Minibinder substitutions against Carlavirus triple gene block protein 1

A loop phenylalanine marks the binding site on Carlavirus triple gene block protein 1, amid a hydrophobic patch bordered by several acidic residues and a histidine. The binder is a 78-residue miniprotein that meets this surface with two helices. All structures here are modeled, and the effects on binding are estimates that no experiment has tested.

Target sequence: MEVIIDKLLDLGFKRTPLPLREILVVNCVPGAGKTSFIRKLIQSDPNFEAFTTGKPDIPNLTGNYIAKWEGICSPDKVTILDEYQRLTTYPEGVQVVFGDPTQSCKPFILAPHLTSFQTHRFGSETCNLLNSIGFPISSVKSDLVRIGDIFSEDLTGQVICCEPEVEKLLTAHCVEYLNCEEVIGQTFETVTFVTANSISKSNKQKHLVCLTRHSKELLILCPDGLYV

Starting binder: SKERFEEVKKVAKKLGKEYYKLYKKGDTSYLGKPINASKKTLFRLMDLYWKTARNMREGKSDITAEEFKEKFFKIILS

Predicted structure:
């Protein structure tokens, strides 16, 4: 338990005032490096085992990979569960959970003992935008965010959208694009996000995916050029 | 011409912003006339502008801002 805490503190995670109890809770933002940390930990220390409620690792010859969570763990190991926000019930037998509650419409939420609000993917201008709409996140990188209107601005870089009617418009004008489902797990230097709507409770997850795919530049195109 | 295209862009931006406000509010009236403030119509207006902009850039069209405005309102009021 304390070995994990010390390692996470060394990586820049922050300790909350919440006293430790039966389970250590670690909440992260997108691009914070949680899954890579878990992989390195189970490869270096056989006392740990790791599962996920999301997509498990491809099995490897070492046997040290993040497996699918099926509710069963070894009683003689320290069990780590990734993507805990996808749970529906309390994870019996688990000692450490990692997740990002902001990436789920109906997240399972525990009060965190450790947090990271720092991304390594995009920069401070995008973080400022995300903070202005209620998503705490920081970056030491710089980027550029522009908000423009569909009726006057040109498209640049990779075009991304999350609305079927926008897909129809882009297709009608022979614009190559990726939708929010297709863009998951990908990063591009320059992105144009085309949307007919501002962020709302019903589109929040899809918008967050589209706003966080770039490393250098993001152009948001919307009908009034204001988005927020 | 280049000057005409800049004026068309200014009109498209202004009218598009006005229509988006009607669409977001769900208004049924514009300038005292009944309208169908819908997502479908919003996208028809975007399609109109993108086609117009492409044609003017390629020299295939040189319409005035007033001609564009007439096409724009025809879609809104249809």
């Amino acid at each position: 338990m304390e070995v994990i805490i010390d390692k996470l503190l060394d990586l820049g995670f922050k300790r909350t005032p919440l006293p430790l109890r039966e389970i250590l809770v670690v909440n992260c933002v997108p691009g914070a490096g949680k899954t890579s940390f878990i992989r390195k930990l189970i490869q270096s220390d056989p006392n740990f085992e790791a599962f996920t409620t999301g997509k498990p690792d491809i099995p490897n010859l070492t046997g040290n990979y993040i497996a699918k969570w099926e509710g069963i763990c070894s009683p003689d190991k320290v069990t780590i569960l990734d993507e805990y926000q996808r749970l529906t019930t309390y994870p019996e037998g688990v000692q450490v959970v990692f997740g990002d509650p902001t990436q789920s419409c109906k997240p399972f939420i525990l009060a965190p003992h450790l947090t990271s609000f720092q991304t390594h993917r995009f920069g401070s201008e995008t973080c400022n935008l995300l903070n202005s709409i209620g998503f705490p996140i920081s970056s030491v990188k710089s980027d550029l965010v522009r908000i423009g209107d569909i009726f006057s601005e040109d498209l640049t870089g990779q075009v991304i959208c999350c609305e079927p009617e926008v897909e129809k418009l882009l297709t009608a004008h022979c614009v190559e694009y990726l939708n929010c489902e297709e863009v998951i797990g990908q990063t591009f230097e320059t992105v144009t996000f085309v949307t007919a709507n501002s962020i709302s409770k019903s589109n929040k997850q899809k918008h967050l995916v589209c706003l966080t795919r770039h490393s250098k530049e993001l152009l948001i195109l919307c009908p009034d050029g204001l988005y927020v | 011409s280049k000057e005409r295209f800049e004026e068309v862009k200014k009109v498209a931006k202004k009218l598009g912003k006005e229509y988006y406000k009607l669409y977001k509010k769900g208004d049924t009236s514009y300038l005292g006339k009944p309208i169908n403030a819908s997502k479908k119509t919003l996208f028809r207006l975007m399609d109109l502008y993108w086609k117009t902009a492409r044609n003017m850039r390629e020299g295939k069209s040189d319409i005035t801002a007033e001609e564009f405005k007439e096409k724009f309102f025809k879609i809104i009021l249809s």

Every substitution is in the binder, and residues numbered 149 and above belong to the target. Each mutant is made from and compared with the baseline, the best design so far.

Mutant 1. Lys9Arg with Arg54Glu leaves predicted affinity about the same. On helix 1, Arg9 gains a salt bridge to target Asp154 and a hydrogen bond to the Ser152 backbone. On helix 2, Glu54 hydrogen-bonds to His173 as the arginine does. Binder Met46 loses contact with Pro223, and the new bonds bring no net benefit.

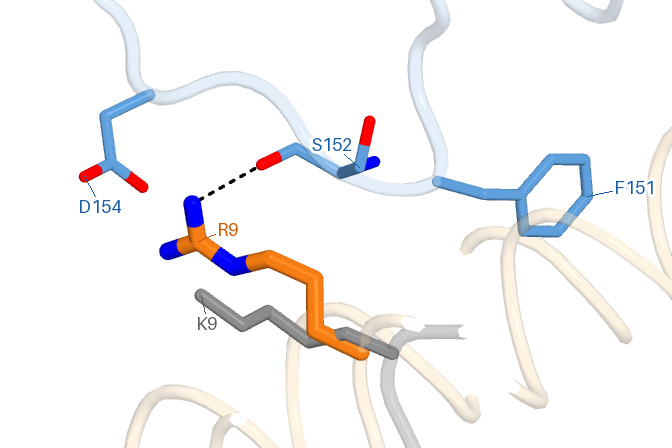
Lys9Arg, with the old side chain in gray, the new one in orange, and target Phe151, Ser152 and Asp154 in blue. The close-ups each come from a single predicted structure, whose polar contacts are dashed; the text goes by what most predictions agree on, which may be fewer bonds.

Mutant 2. Phe43His with Leu45Ile is predicted to destabilize the complex greatly. In the baseline, these helix 2 residues both touch the target: Phe43 lies against Glu165, Val166, Leu169 and Ala196, and Leu45 against Phe151. The mutant cannot be placed reliably, so its contacts offer no explanation.

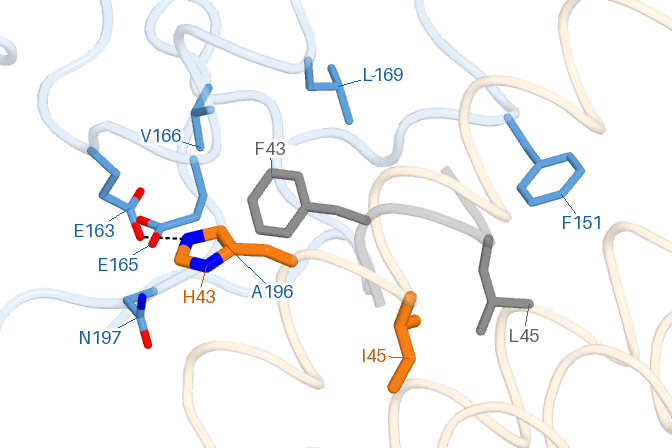
Phe43His and Leu45Ile, with target residues including Phe151, Glu165, Val166 and Leu169.

Mutant 3. Phe43Ile is predicted to strengthen binding. Isoleucine keeps only the Glu165 contact, but elsewhere binder Tyr23 gains a hydrogen bond to Asn197, Lys39 forms a salt bridge with Glu163, and Met46 reaches Ala196. Removing the bulky ring may let both helices settle more closely. This mutant becomes the baseline.

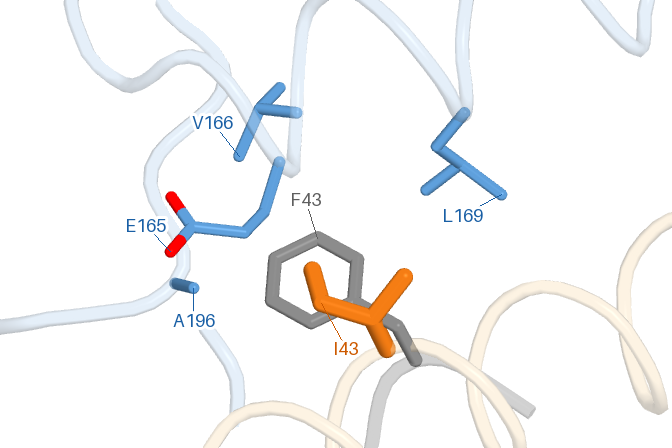
Phe43Ile beside target Glu165, Val166, Leu169 and Ala196.

Mutant 4. With Arg57Met, predicted affinity falls. The helix 2 arginine forms a salt bridge with target Asp154, which the neutral methionine only grazes. Loss of the charge pair is the likely cost.

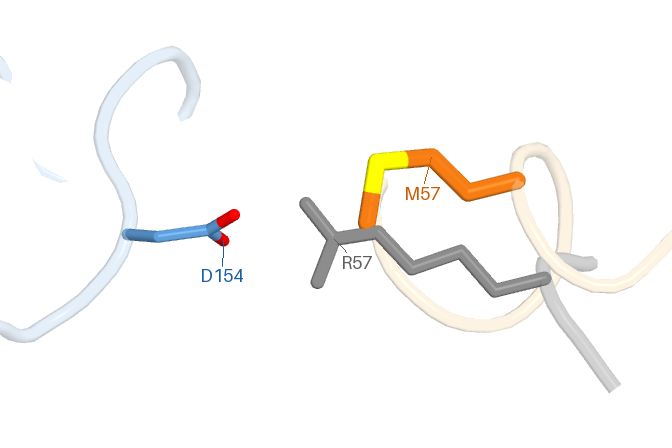
Arg57Met and target Asp154.

Mutant 5. Tyr49Ser with Arg57Gly has a strongly negative predicted effect. Ser49 still touches target Phe151 but lacks the tyrosine's hydrogen bond to its backbone, and Gly57 gives up the Asp154 salt bridge. Glycine may also loosen helix 2, though the contributions cannot be separated.

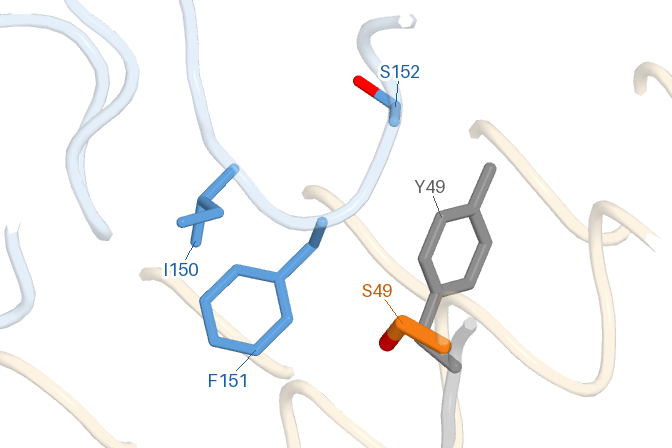
Tyr49Ser near target Ile150, Phe151 and Ser152.

Mutant 6. Arg54Tyr is predicted to weaken binding. Arginine hydrogen-bonds to target His173, whereas tyrosine makes no lasting contact. Glutamate keeps that bond in mutant 1, so reaching the histidine may matter more here than positive charge.

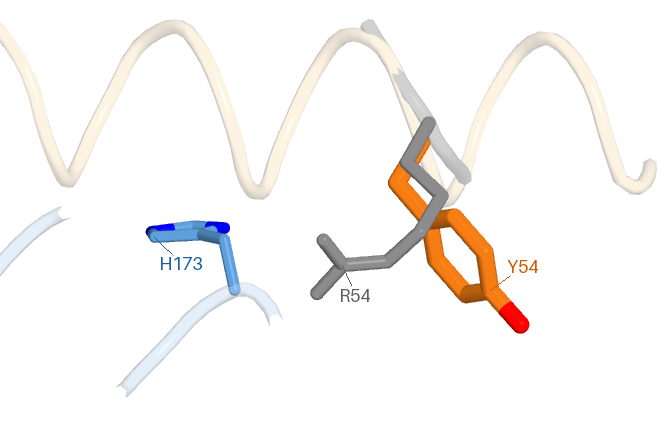
Arg54Tyr and target His173.

Mutant 7. With Lys9Arg and Met46Ile, predicted affinity rises sharply. Arg9 rests on target Ser152, which lysine only brushes. On helix 2, Ile46 retains the methionine's contacts with Ile150, Phe151 and Leu169 but leaves Ala196 and Pro223. On helix 1, Ala12 now meets Phe151, while Tyr20 touches Asn197 and hydrogen-bonds to Ser198. The shorter, branched isoleucine may let that helix approach, although this pair does not isolate either change. Both substitutions enter the baseline, joining Phe43Ile.

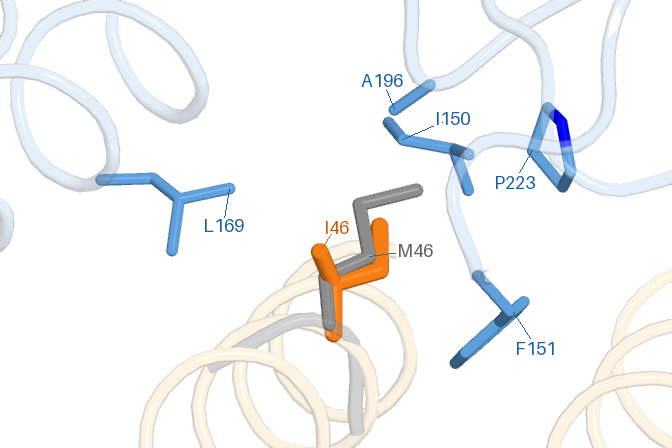
Met46Ile among target Ile150, Phe151, Leu169, Ala196 and Pro223.

Mutant 8. For Asp47His, the predicted effect is negative. The new helix 2 histidine still hydrogen-bonds to target His173 and also leans against it, but loses the aspartate's contact with Leu169. A small carboxylate may be the better partner for His173.

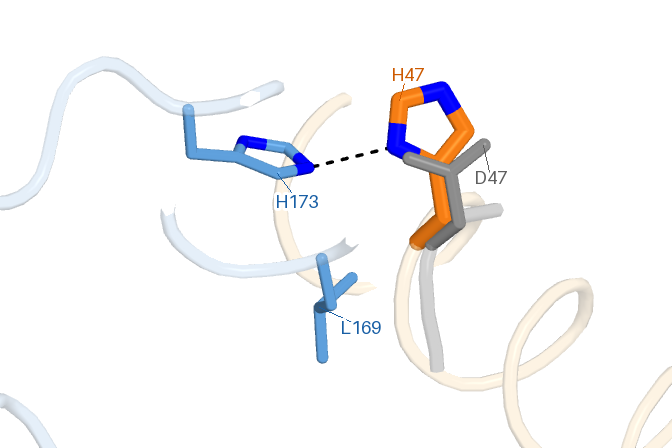
Asp47His beside target Leu169 and His173.

Mutant 9. Arg57Lys makes little difference to predicted binding. Lysine preserves the Asp154 salt bridge, and binder Ile43 picks up a contact with Leu169. Set beside methionine and glycine, this suggests that position 57 mainly needs a positive charge. The baseline keeps arginine.

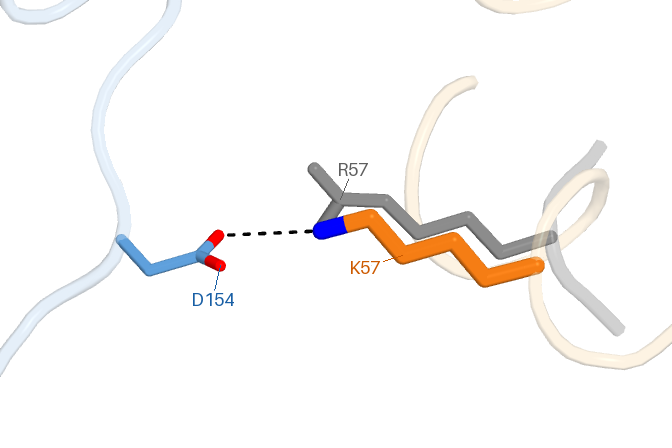
Arg57Lys and target Asp154.

Mutant 10. Ile46Met with Glu58Lys is predicted to weaken binding substantially. Met46 again reaches target Ala196 and Pro223, while binder Ala12 leaves Phe151, and Tyr20 and Tyr23 lose their packing against Asn197. Neither residue at position 58 holds a target contact. This points to Ile46 as the main source of the gain in mutant 7, although the charge reversal could also contribute here.

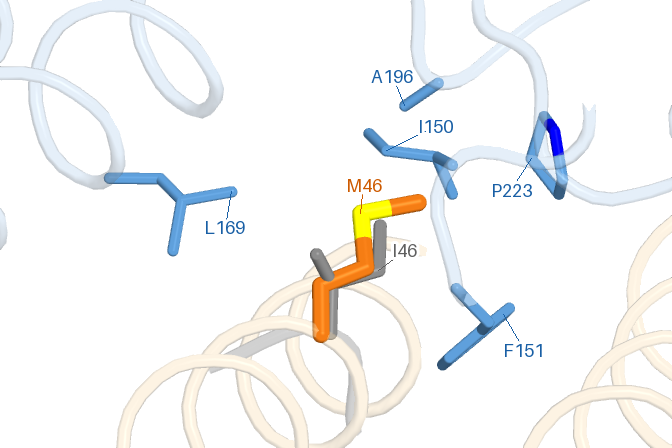
Ile46Met among target Ile150, Phe151, Leu169, Ala196 and Pro223.

Mutant 11. Ile43Val is predicted to be roughly neutral. Valine keeps the Glu165 contact and adds Leu169, while binder Trp50 gains Leu155 and Tyr20 loses Asn197. Either compact, branched side chain appears to fit, and the baseline retains isoleucine.

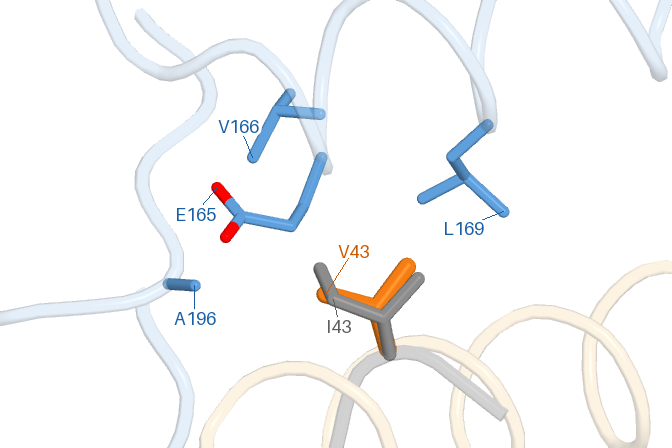
Ile43Val beside target Glu165, Val166, Leu169 and Ala196.

Mutant 12. With Lys13Tyr and Leu45Arg, predicted affinity falls steeply. In the baseline, Lys13 on helix 1 lies against target Asp149, and Leu45 skims Phe151. The mutant has no dependable binding arrangement. A charge at position 45 could disturb the binder's own packing, but the cause is unresolved.

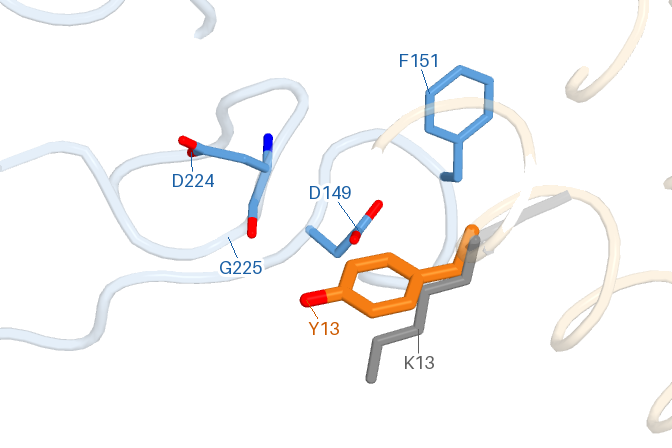
Lys13Tyr, with the mutant overlaid on the baseline's pose, near target Asp149, Phe151, Asp224 and Gly225.

Mutant 13. Leu45Pro is predicted to destabilize the complex severely. Both side chains make only marginal contact with target Phe151, yet binder Tyr20 loses its Asn197 contact and its hydrogen bonds to Ser198. Proline lacks the backbone amide hydrogen that a helix needs, so it probably distorts helix 2 and shifts the neighboring helix.

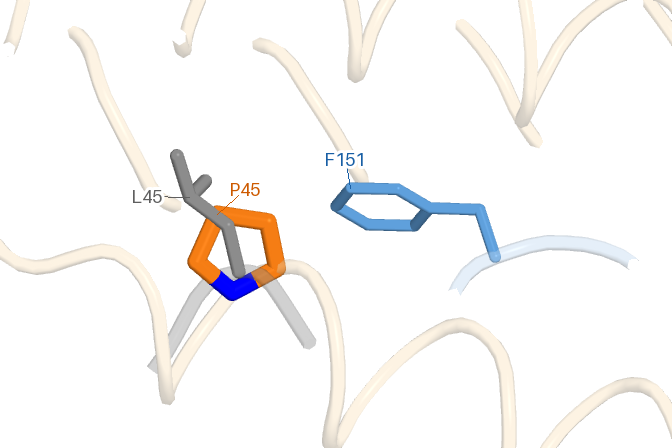
Leu45Pro and target Phe151.

Mutant 14. Thr28Lys leaves predicted binding essentially unchanged. This binder loop position makes no persistent target contact with either side chain. Tyr23 loses its packing against Asn197 at no evident cost, and the substitution is not kept.

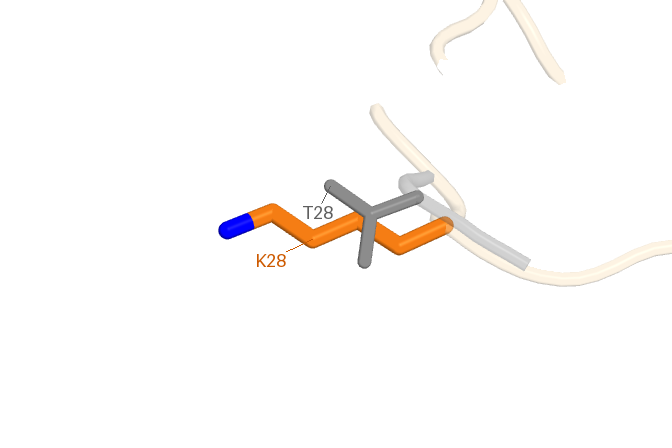
Thr28Lys, with no target residue close enough to be drawn.

Mutant 15. With Leu42Phe, predicted affinity holds about level. The helix 2 ring keeps the leucine's contacts with target Ala196 and Pro223 and adds Phe151. However, binder Arg9, Ala12 and Tyr23 lose packing against Ser152, Phe151 and Asn197, respectively, which may cancel the gain. Leucine stays.

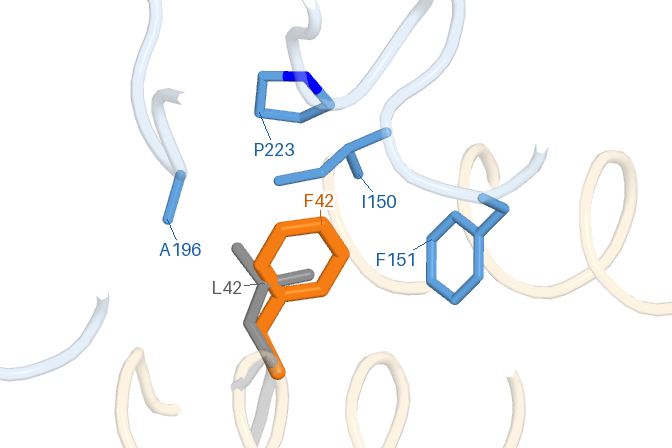
Leu42Phe near target Ile150, Phe151, Ala196 and Pro223.

Mutant 16. Tyr20Asp with Tyr49Val is predicted to weaken binding. Asp20 still touches target Pro223 but loses Asn197 and Ser198, and it places a negative charge near Asp224. Val49 touches Phe151 without bonding to its backbone. Binder Ala12 and Tyr23 also lose contacts, and a new salt bridge from Lys24 to Asp224 apparently cannot compensate. Either substitution could be responsible.

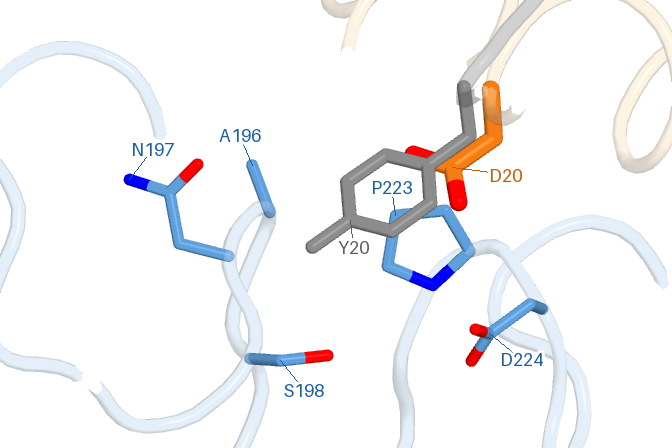
Tyr20Asp near target Ala196, Asn197, Ser198, Pro223 and Asp224.

Mutant 17. Tyr49Arg has almost no predicted effect. Arginine reproduces both the packing against target Phe151 and the hydrogen bond to its backbone, although binder Ala12 and Tyr20 shed some contacts. Serine and valine lack that bond, suggesting that a long hydrogen-bond donor matters more than an aromatic ring. The baseline is unchanged.

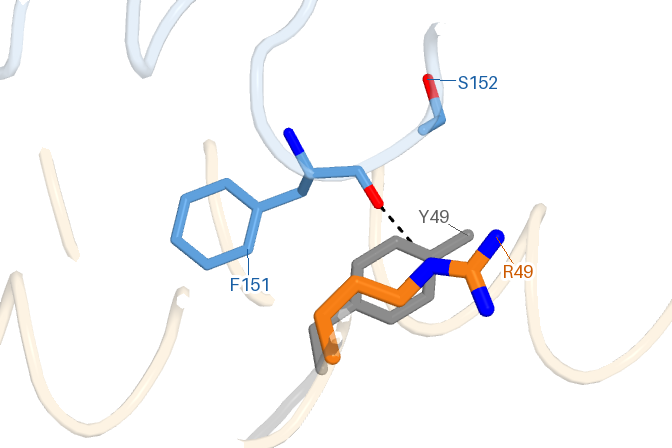
Tyr49Arg beside target Phe151 and Ser152.

Mutant 18. For Trp50Tyr, the predicted effect is strongly negative. The helix 2 tryptophan hydrogen-bonds to the target's Ile150 backbone and spans Ile150, Leu169, Leu170 and His173. Tyrosine retains only Leu169 and His173, and binder Arg9, Ala12 and Tyr20 each lose a contact. The smaller ring probably cannot bridge the target's loop and helix as the indole does.

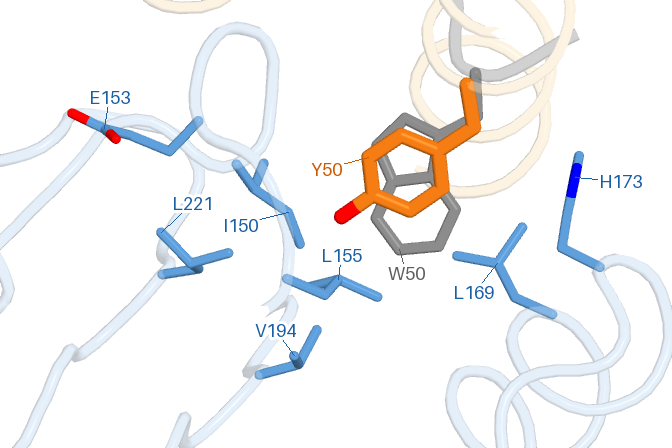
Trp50Tyr, with target residues including Ile150, Leu155, Leu169 and His173.

The best design overall is mutant 7, which carries Lys9Arg, Phe43Ile and Met46Ile. Its predicted binding is far stronger than that of the starting binder, and its interface is modeled with confidence.

Final binder: SKERFEEVRKVAKKLGKEYYKLYKKGDTSYLGKPINASKKTLIRLIDLYWKTARNMREGKSDITAEEFKEKFFKIILS

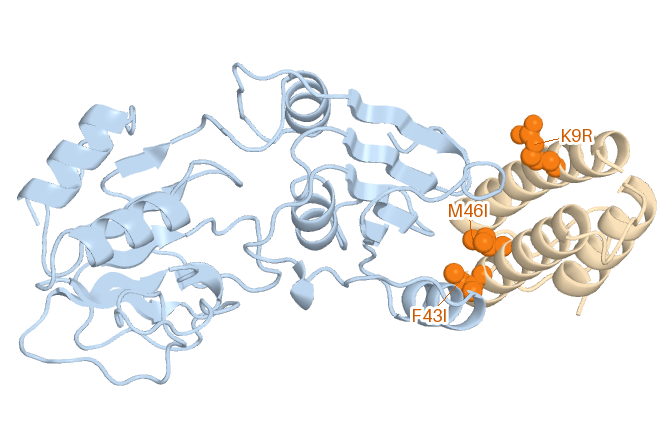
The whole final complex, with the target in pale blue, the binder in pale orange, and side chains that differ from the start as orange spheres.

Against this target, the predictions favor an intact helix 2 laid across the hydrophobic patch of Ile150, Phe151 and Leu169. That helix does best with tryptophan at 50, isoleucine or valine at 43, and probably isoleucine at 46. Around this core, they favor a long hydrogen-bond donor at 49 for the Phe151 backbone, arginine or lysine at 57 for Asp154, and aspartate at 47 plus a flexible polar residue at 54 for His173. On helix 1, Tyr20 and Tyr23 appear to secure the target's Asn197 and Ser198.

The predictions disfavor a bulky ring at 43, proline at 45, tyrosine at 50 or 54, and a neutral residue at 57. Paired substitutions also caution against methionine at 46 and an acid at 20, next to target Asp224. At 43 and 46, side chains that touch less of the target seem to let the rest of the binder fit better.